Student: Here is the starting design, an antibody Fv: VH: QVQLVQSGAEVKKPGSSVKVSCKASGGFSPYNTISWVRQAPGQGLEYLGYIAPTNGAARYNQKFKGRVTITADKSTSTAYMELSSLRSEDTAVYYCARTGIEGYWLTPFAYWGQGTMVTVSS VL: DVVMTQSPLSLPVTLGQPASISCRSSQSLKFFVSGYSLYWFQQRPGQSPRRLIYKASNRDSGVPDRFSGSGSGTDFTLKISRVEAEDVGVYYCMQNLESPYTFGQGTKLEIK

Its target is a YdhG-like domain-containing protein from Proteiniclasticum: MKTCKKCGTAYEKEKGHVCEVEKKEVESYILSQREEIQPLLREIRETILSAVPGAYEKISWKMPTFYKTHDIIHFAAFKNHWGLYPGPVAIEHFKERFEGLTYSKGAVQFPYDRPLDKKLIYDMTRWCHETGNHH

A model of the two together, with the target as the first chain:
Amino acid sequence: MKTCKKCGTAYEKEKGHVCEVEKKEVESYILSQREEIQPLLREIRETILSAVPGAYEKISWKMPTFYKTHDIIHFAAFKNHWGLYPGPVAIEHFKERFEGLTYSKGAVQFPYDRPLDKKLIYDMTRWCHETGNHH
Amino acid sequence: QVQLVQSGAEVKKPGSSVKVSCKASGGFSPYNTISWVRQAPGQGLEYLGYIAPTNGAARYNQKFKGRVTITADKSTSTAYMELSSLRSEDTAVYYCARTGIEGYWLTPFAYWGQGTMVTVSS
Amino acid sequence: DVVMTQSPLSLPVTLGQPASISCRSSQSLKFFVSGYSLYWFQQRPGQSPRRLIYKASNRDSGVPDRFSGSGSGTDFTLKISRVEAEDVGVYYCMQNLESPYTFGQGTKLEIK
């Protein structure tokens, strides 16, 4: 039995725990963003969660972070784009699908006026989880 | 197709408060927000803030923070704007407005209520 | 706050003639590659505002095609190709790129 440091809930270590405080931190992050993009950010969050059933969420490095035993993927909102942070191995693996997108070693940028590519988000998240590649 | 119906005109004394209601005739949607904008007589439009009725989160124009409270009642599909410590310069028509949606993006002020005249006089 | 400056503030127009309203922002309203966070509203006498144009150039449903929006960066224009009597009112530009959302001062269109 473990006690969650954030909410105080007792849980079995092997089963894990969905922390309501951590979920509220992610909700607060989304609500702190520009009104116009909040539905987009919620859809990104839901797409990531759908790719890894039972994934947990928290704020880490000032970003929504999705994890099980280890971190799987992050996203962040910026003024003119949002970013997905799957780690450098995932960027190299998926870069041929980044048509017209700006990317760096561990991140890819999506302009807000570009249609949301849920399949790409799902595939990258799933791959990061299944391969254990993140960092 | 979307209708926003506001409460009736009010006459208030300086130092008092006013609470204006805005009923969304089709109910609240999961993504849209309700915003408040005012217009003093013969003047332009001034933004006050918004509420996301689904989760109750509100954001305010910093100029009015501390005097404006925006709330929503999901059971009646009604948003409220309360302005406290009224002054004569708060005399205005107060409008509610709702966002539209294009894909996953909100667009501002797509639908407007009829307006509520608030007169502050001694 | 982002300052929105309209010109002219008063616009007398002969029926059937074109009208043009300028809106300038104190900073770029570019949303990214092709988008601008700039909106146009019409307020007829005694009525609530009505949105005409969203994202600088897109007409809302039910808005006559004699209304058009254009511009980029900090400079935007609303045009009416042939003014009709029902077009009398005050026109406002507005930005929502930065909080608080801010409006221009308004342009009063009148038939002379």

How do they fit together?

Tutor: The structures and binding effects, however plausible, are computed rather than measured. H: and L: mark the binder's heavy and light chains, each numbered sequentially, and unprefixed residues are the target's.

H:Thr33, H:Tyr50, H:Leu106 and L:Tyr101 surround the target's helical Glu35. CDR-H3 makes backbone hydrogen bonds to Glu36 and Leu40, while CDR-L1 rests against the target loops bearing Arg34 and Tyr112. Each mutant is compared with the parent, the best design so far.

Student: Is the L:Tyr39Lys mutant going to bind the target worse?

Tutor: Yes, it is predicted to. This CDR-L1 tyrosine only grazes target Glu36. Lysine might seem a natural partner for that acid, but the mutant cannot be placed reliably, so the cause is unclear. Tyrosine stays.

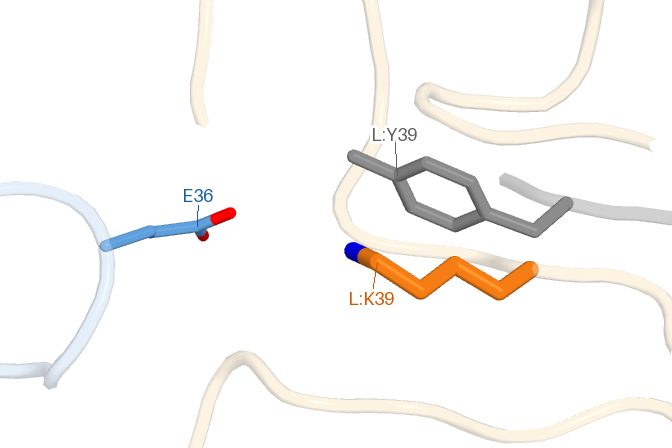
L:Tyr39Lys beside target Glu36, with the old side chain gray, the new one orange and the target blue. These views use one predicted model apiece and draw its polar contacts as dashes; the text follows the consensus of the predictions, so the two can differ.

Student: True or false: compared with the parent, H:Tyr104Phe changes binding very little.

Tutor: Probably false; predicted binding seems to deteriorate. The CDR-H3 tyrosine lies against target Leu40, Glu43 and Leu116. Phenylalanine lacks only the hydroxyl, but there is no dependable structure to show whether that matters. The parent stands.

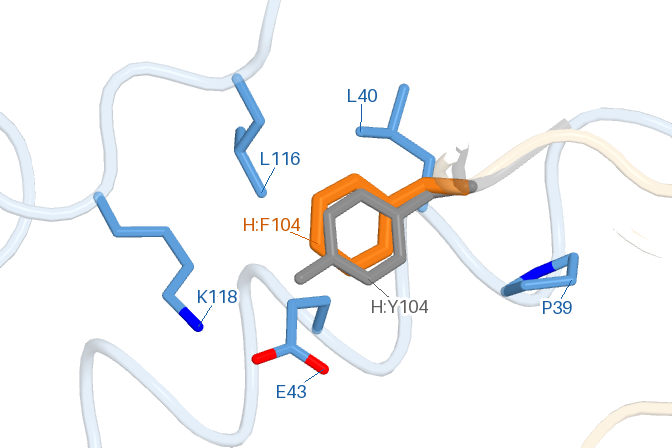
H:Tyr104Phe with target Pro39, Leu40, Glu43, Leu116 and Lys118.

Student: Tell me whether H:Pro30Arg with H:Asn55Val leaves binding better or worse.

Tutor: Better, by prediction, and both swaps are kept. In CDR-H1, proline has no lasting contact, whereas arginine brings a positive charge just within reach of target Glu43 and Glu46. In CDR-H2, valine touches Glu27 where asparagine touched Leu31.

H:Tyr31 gains a hydrogen bond to Glu43 and H:Trp105 meets Ile37, though H:Arg59 loses its bond to the Ser32 backbone and L:Glu98 its salt bridge to Lys79. Neither swap can take the credit alone.

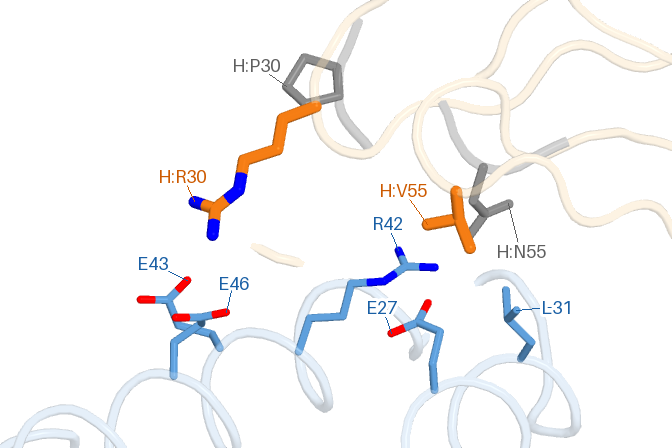
H:Pro30Arg and H:Asn55Val with target Glu27, Leu31, Arg42, Glu43 and Glu46.

Student: Does L:Val33Lys weaken or strengthen the association?

Tutor: It strengthens the modelled association and is carried forward. The CDR-L1 valine skims target Asp113, and lysine holds no stable contact, so the benefit may be indirect. Elsewhere, H:Val55 meets Arg42, L:Phe31 settles against Tyr112, and L:Asn96 hydrogen-bonds to Glu36.

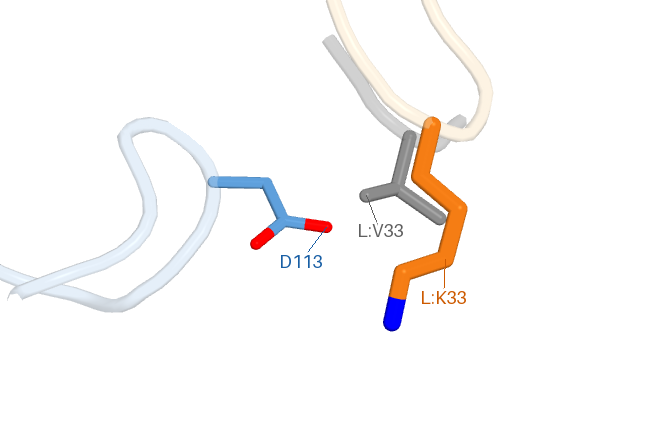
L:Val33Lys with target Asp113.

Student: Comment on whether H:Leu106Tyr favours or disfavours binding.

Tutor: It strongly disfavours predicted binding, so leucine stays. This CDR-H3 residue nestles against target Glu35, Glu36 and Pro39, bonding backbone to backbone with Glu36. The mutant has no trustworthy placement; perhaps the ring is too bulky there.

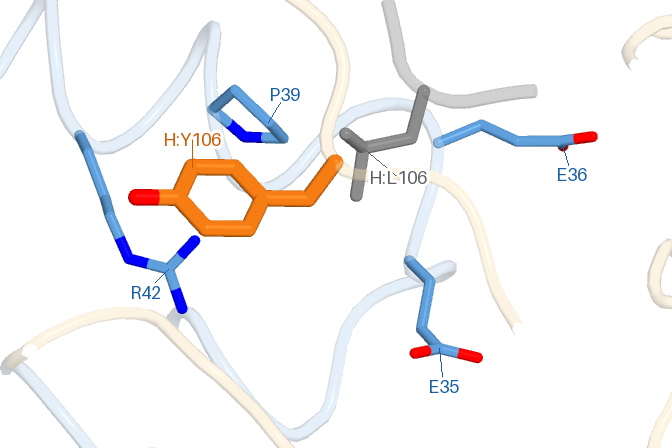
H:Leu106Tyr with target Glu35, Glu36, Pro39 and Arg42.

Student: How does L:Leu97Glu look for binding?

Tutor: Promising: computed binding improves, making this the parent. In CDR-L3, leucine merely leans on target Arg34. Glutamate forms salt bridges with both Arg34 and Lys79, and its backbone hydrogen-bonds to Arg34. A negative charge apparently suits these basic loop residues.

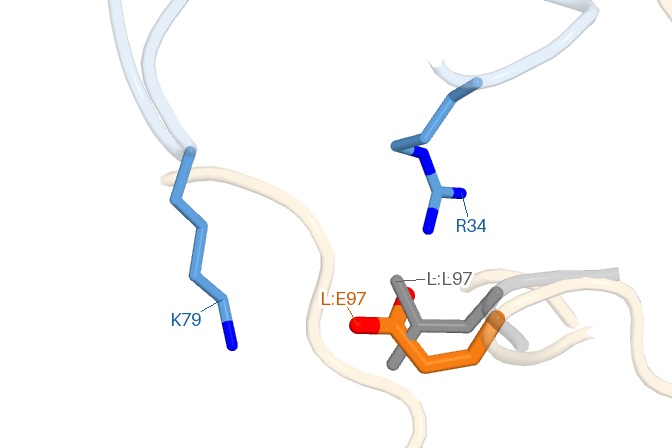
L:Leu97Glu with target Arg34 and Lys79.

Student: Is the H:Arg30Val mutant going to bind worse?

Tutor: Yes, far worse in the prediction. In the current parent, the arginine forms a salt bridge with target Glu43. Short, uncharged valine cannot, which may be why the mutant finds no convincing fit. Arginine stays.

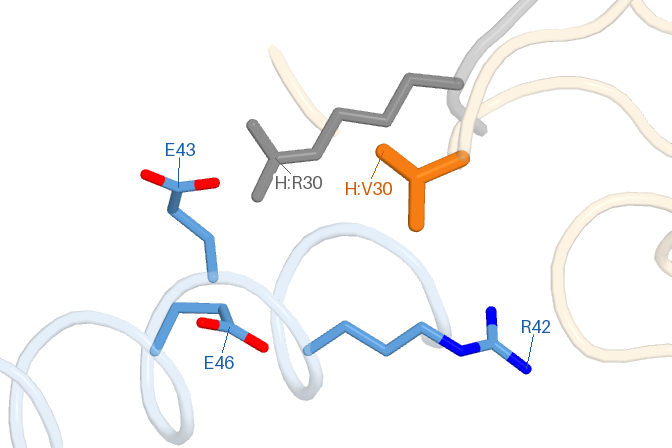
H:Arg30Val with target Arg42, Glu43 and Glu46.

Student: True or false: H:Ser35Asn changes binding very little.

Tutor: True, as modelled. The CDR-H1 serine hardly reaches target Glu35, while the longer asparagine hydrogen-bonds to it. That carboxylate already has partners, so another may add little. The parent is unchanged.

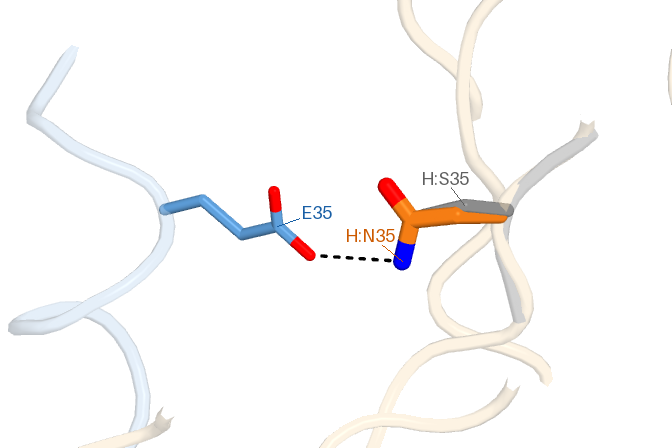
H:Ser35Asn with target Glu35.

Student: Tell me whether L:Tyr101Ser binds better or worse than the parent.

Tutor: Much worse, the prediction says, so it is dropped. The CDR-L3 tyrosine hydrogen-bonds to target Glu35. Serine also has a hydroxyl but is presumably too short to deliver it, though the mutant's placement is uncertain.

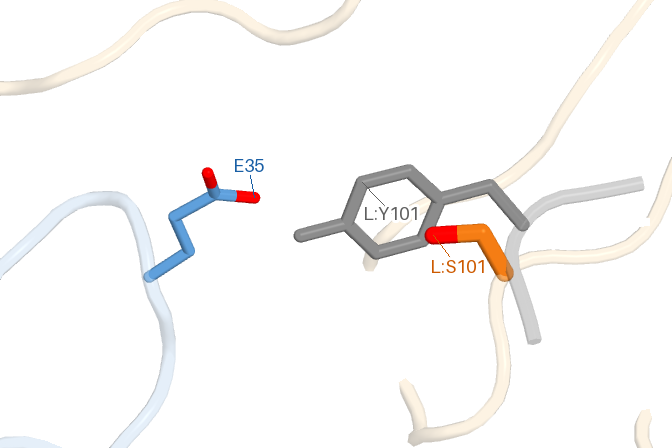
L:Tyr101Ser with target Glu35.

Student: Does H:Tyr31Gly with H:Tyr104Pro weaken or strengthen the association?

Tutor: It is expected to weaken it greatly, and neither swap is kept. H:Tyr31 covers target Pro39 and Arg42 and hydrogen-bonds to Glu43, while H:Tyr104 spans Pro39, Leu40, Glu43 and Leu116. Both rings vanish, proline constrains the backbone, and no reliable complex emerges. The two effects cannot be separated.

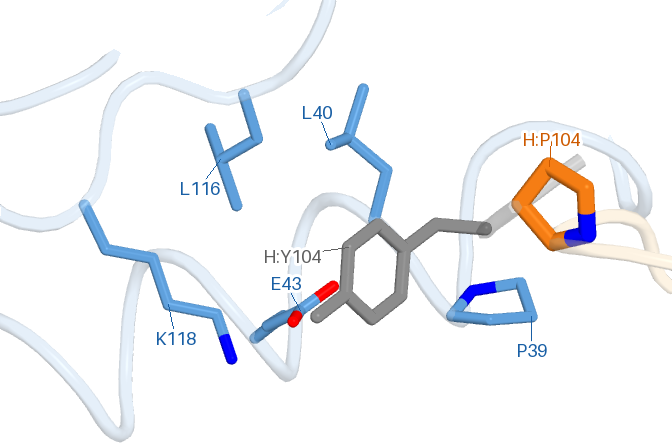
H:Tyr104Pro with target Pro39, Leu40, Glu43, Leu116 and Lys118.

Student: Comment on whether L:Tyr101Trp favours or disfavours binding.

Tutor: It heavily disfavours computed binding. Tryptophan presses against target Glu35 but loses the hydrogen bond. Together with the serine result, this suggests the site needs a hydroxyl held at tyrosine's reach. Tyrosine remains.

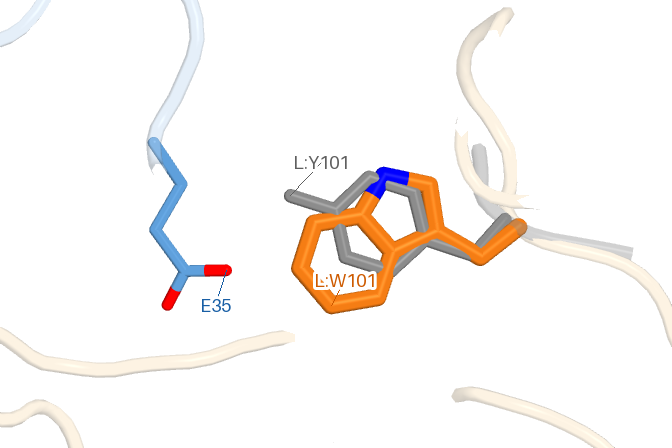
L:Tyr101Trp with target Glu35.

Student: How does H:Leu106Arg with L:Phe31Leu look?

Tutor: Poor; predicted binding deteriorates sharply, and the parent stands. Arginine keeps leucine's contacts and adds hydrogen bonds to target Gln38 and the Glu35 backbone. In CDR-L1, phenylalanine's packing against Arg34 and Tyr112 gives way to glancing contacts with Arg34, Lys79 and Asn80. H:Arg30 gains a salt bridge to Glu46, while H:Tyr31 loses its bond to Glu43.

Burying a charge, losing the ring, or both might outweigh the new bonds.

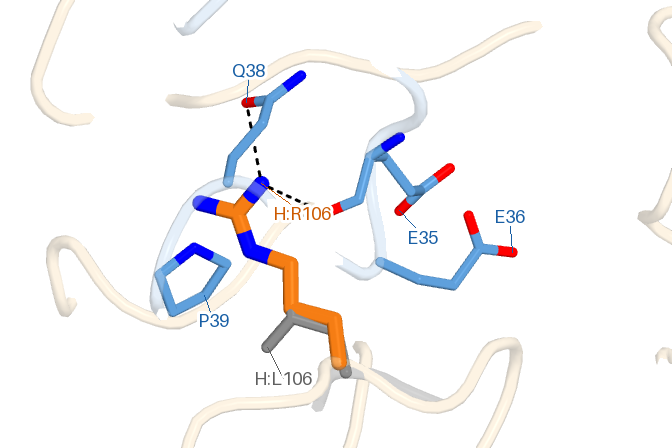
H:Leu106Arg with target Glu35, Glu36, Gln38 and Pro39.

Student: Is the H:Trp105Phe mutant going to bind worse?

Tutor: No, it is predicted to bind better and becomes the parent. In CDR-H3, tryptophan contacts target Glu36, Ile37 and Tyr112. Phenylalanine trades Glu36 for Leu40, so the smaller ring plausibly fits this hydrophobic patch better. L:Phe31 now meets Glu36, while L:Asn96 loses its bond there.

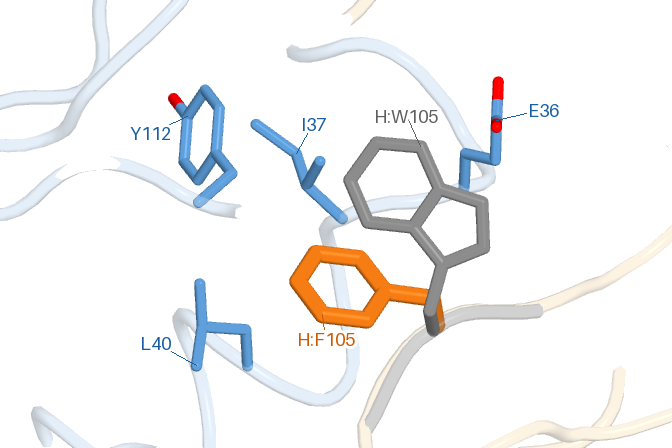
H:Trp105Phe with target Glu36, Ile37, Leu40 and Tyr112.

Student: True or false: on this parent, H:Leu106Tyr changes binding very little.

Tutor: False; modelled binding again falls steeply. Tyrosine still touches target Glu35 and Pro39 but loses both the packing and the backbone bond with Glu36. H:Ile101 also leaves Pro39, although L:Asn96 regains its Glu36 bond. The ring may push CDR-H3 out of position. Leucine stays.

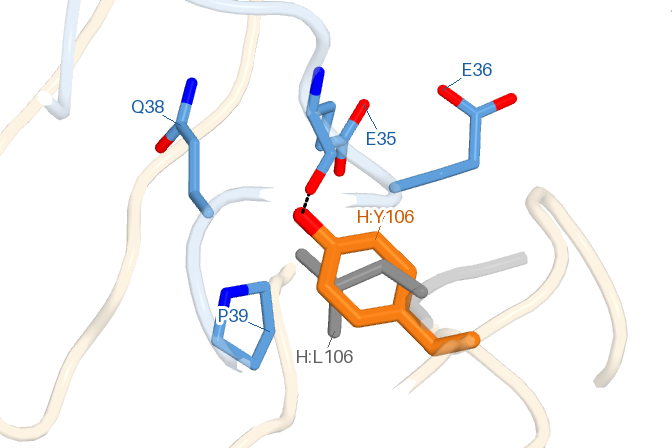
H:Leu106Tyr with target Glu35, Glu36, Gln38 and Pro39.

Student: Tell me whether H:Tyr104Phe leaves this parent binding better or worse.

Tutor: Neither; predicted binding looks about equal, and the swap is not adopted. Phenylalanine preserves the packing and the backbone bond to target Leu40, but loses the hydrogen bond to Lys118. H:Arg59 bonds to the Ser32 backbone, and L:Phe32 shifts from Tyr112 to Pro111. The hydroxyl seems dispensable here, though the earlier probable loss suggests context matters.

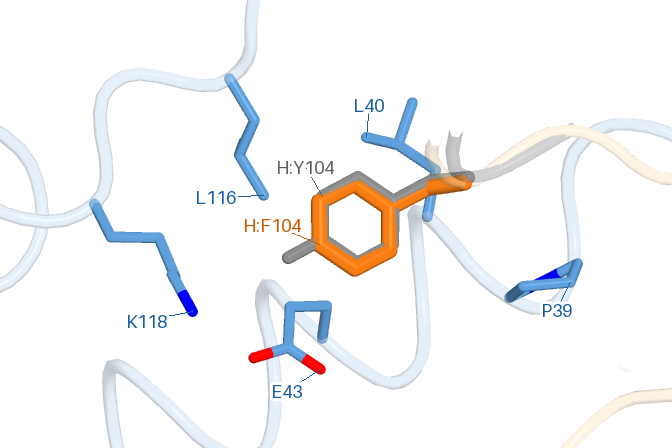
H:Tyr104Phe with target Pro39, Leu40, Glu43, Leu116 and Lys118.

Student: Which design is best overall?

Tutor: The one carrying H:Pro30Arg, H:Asn55Val, H:Trp105Phe, L:Val33Lys and L:Leu97Glu. It is predicted to bind far better than the start, with a confidently modelled interface. Its sequence is: VH: QVQLVQSGAEVKKPGSSVKVSCKASGGFSRYNTISWVRQAPGQGLEYLGYIAPTVGAARYNQKFKGRVTITADKSTSTAYMELSSLRSEDTAVYYCARTGIEGYFLTPFAYWGQGTMVTVSS VL: DVVMTQSPLSLPVTLGQPASISCRSSQSLKFFKSGYSLYWFQQRPGQSPRRLIYKASNRDSGVPDRFSGSGSGTDFTLKISRVEAEDVGVYYCMQNEESPYTFGQGTKLEIK

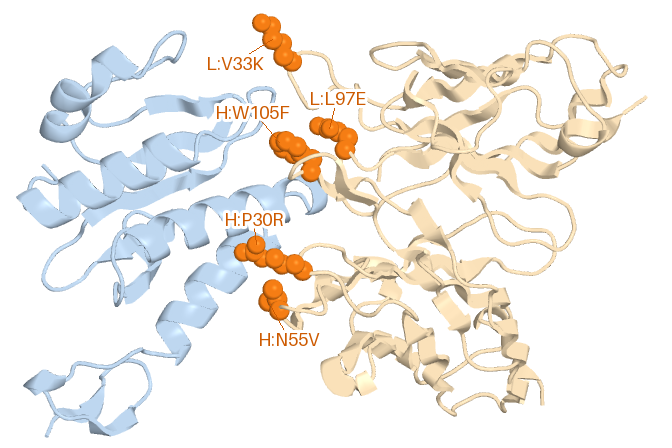
The final complex, with the target pale blue, the binder pale orange and side chains that differ from the start as orange spheres.

Student: So what does this target want from a binder?

Tutor: The predictions favour a fitted hydrophobic CDR-H3 along the target helix from Glu35 to Glu43: an aromatic ring at H:104, phenylalanine over tryptophan at H:105, and leucine at H:106. H:Tyr31 and L:Phe31 add flanking rings, and L:Tyr101 supplies a hydroxyl to Glu35. They also favour complementary charges, with H:Arg30 facing Glu43 and L:Glu97 facing Arg34 and Lys79.

They argue against tyrosine at H:106, valine at H:30, serine or tryptophan at L:101, lysine at L:39, and stripping the rings from H:31 and H:104 together. Arginine at H:106 paired with leucine at L:31 also fares badly, so extra hydrogen bonds alone do not ensure better predicted binding.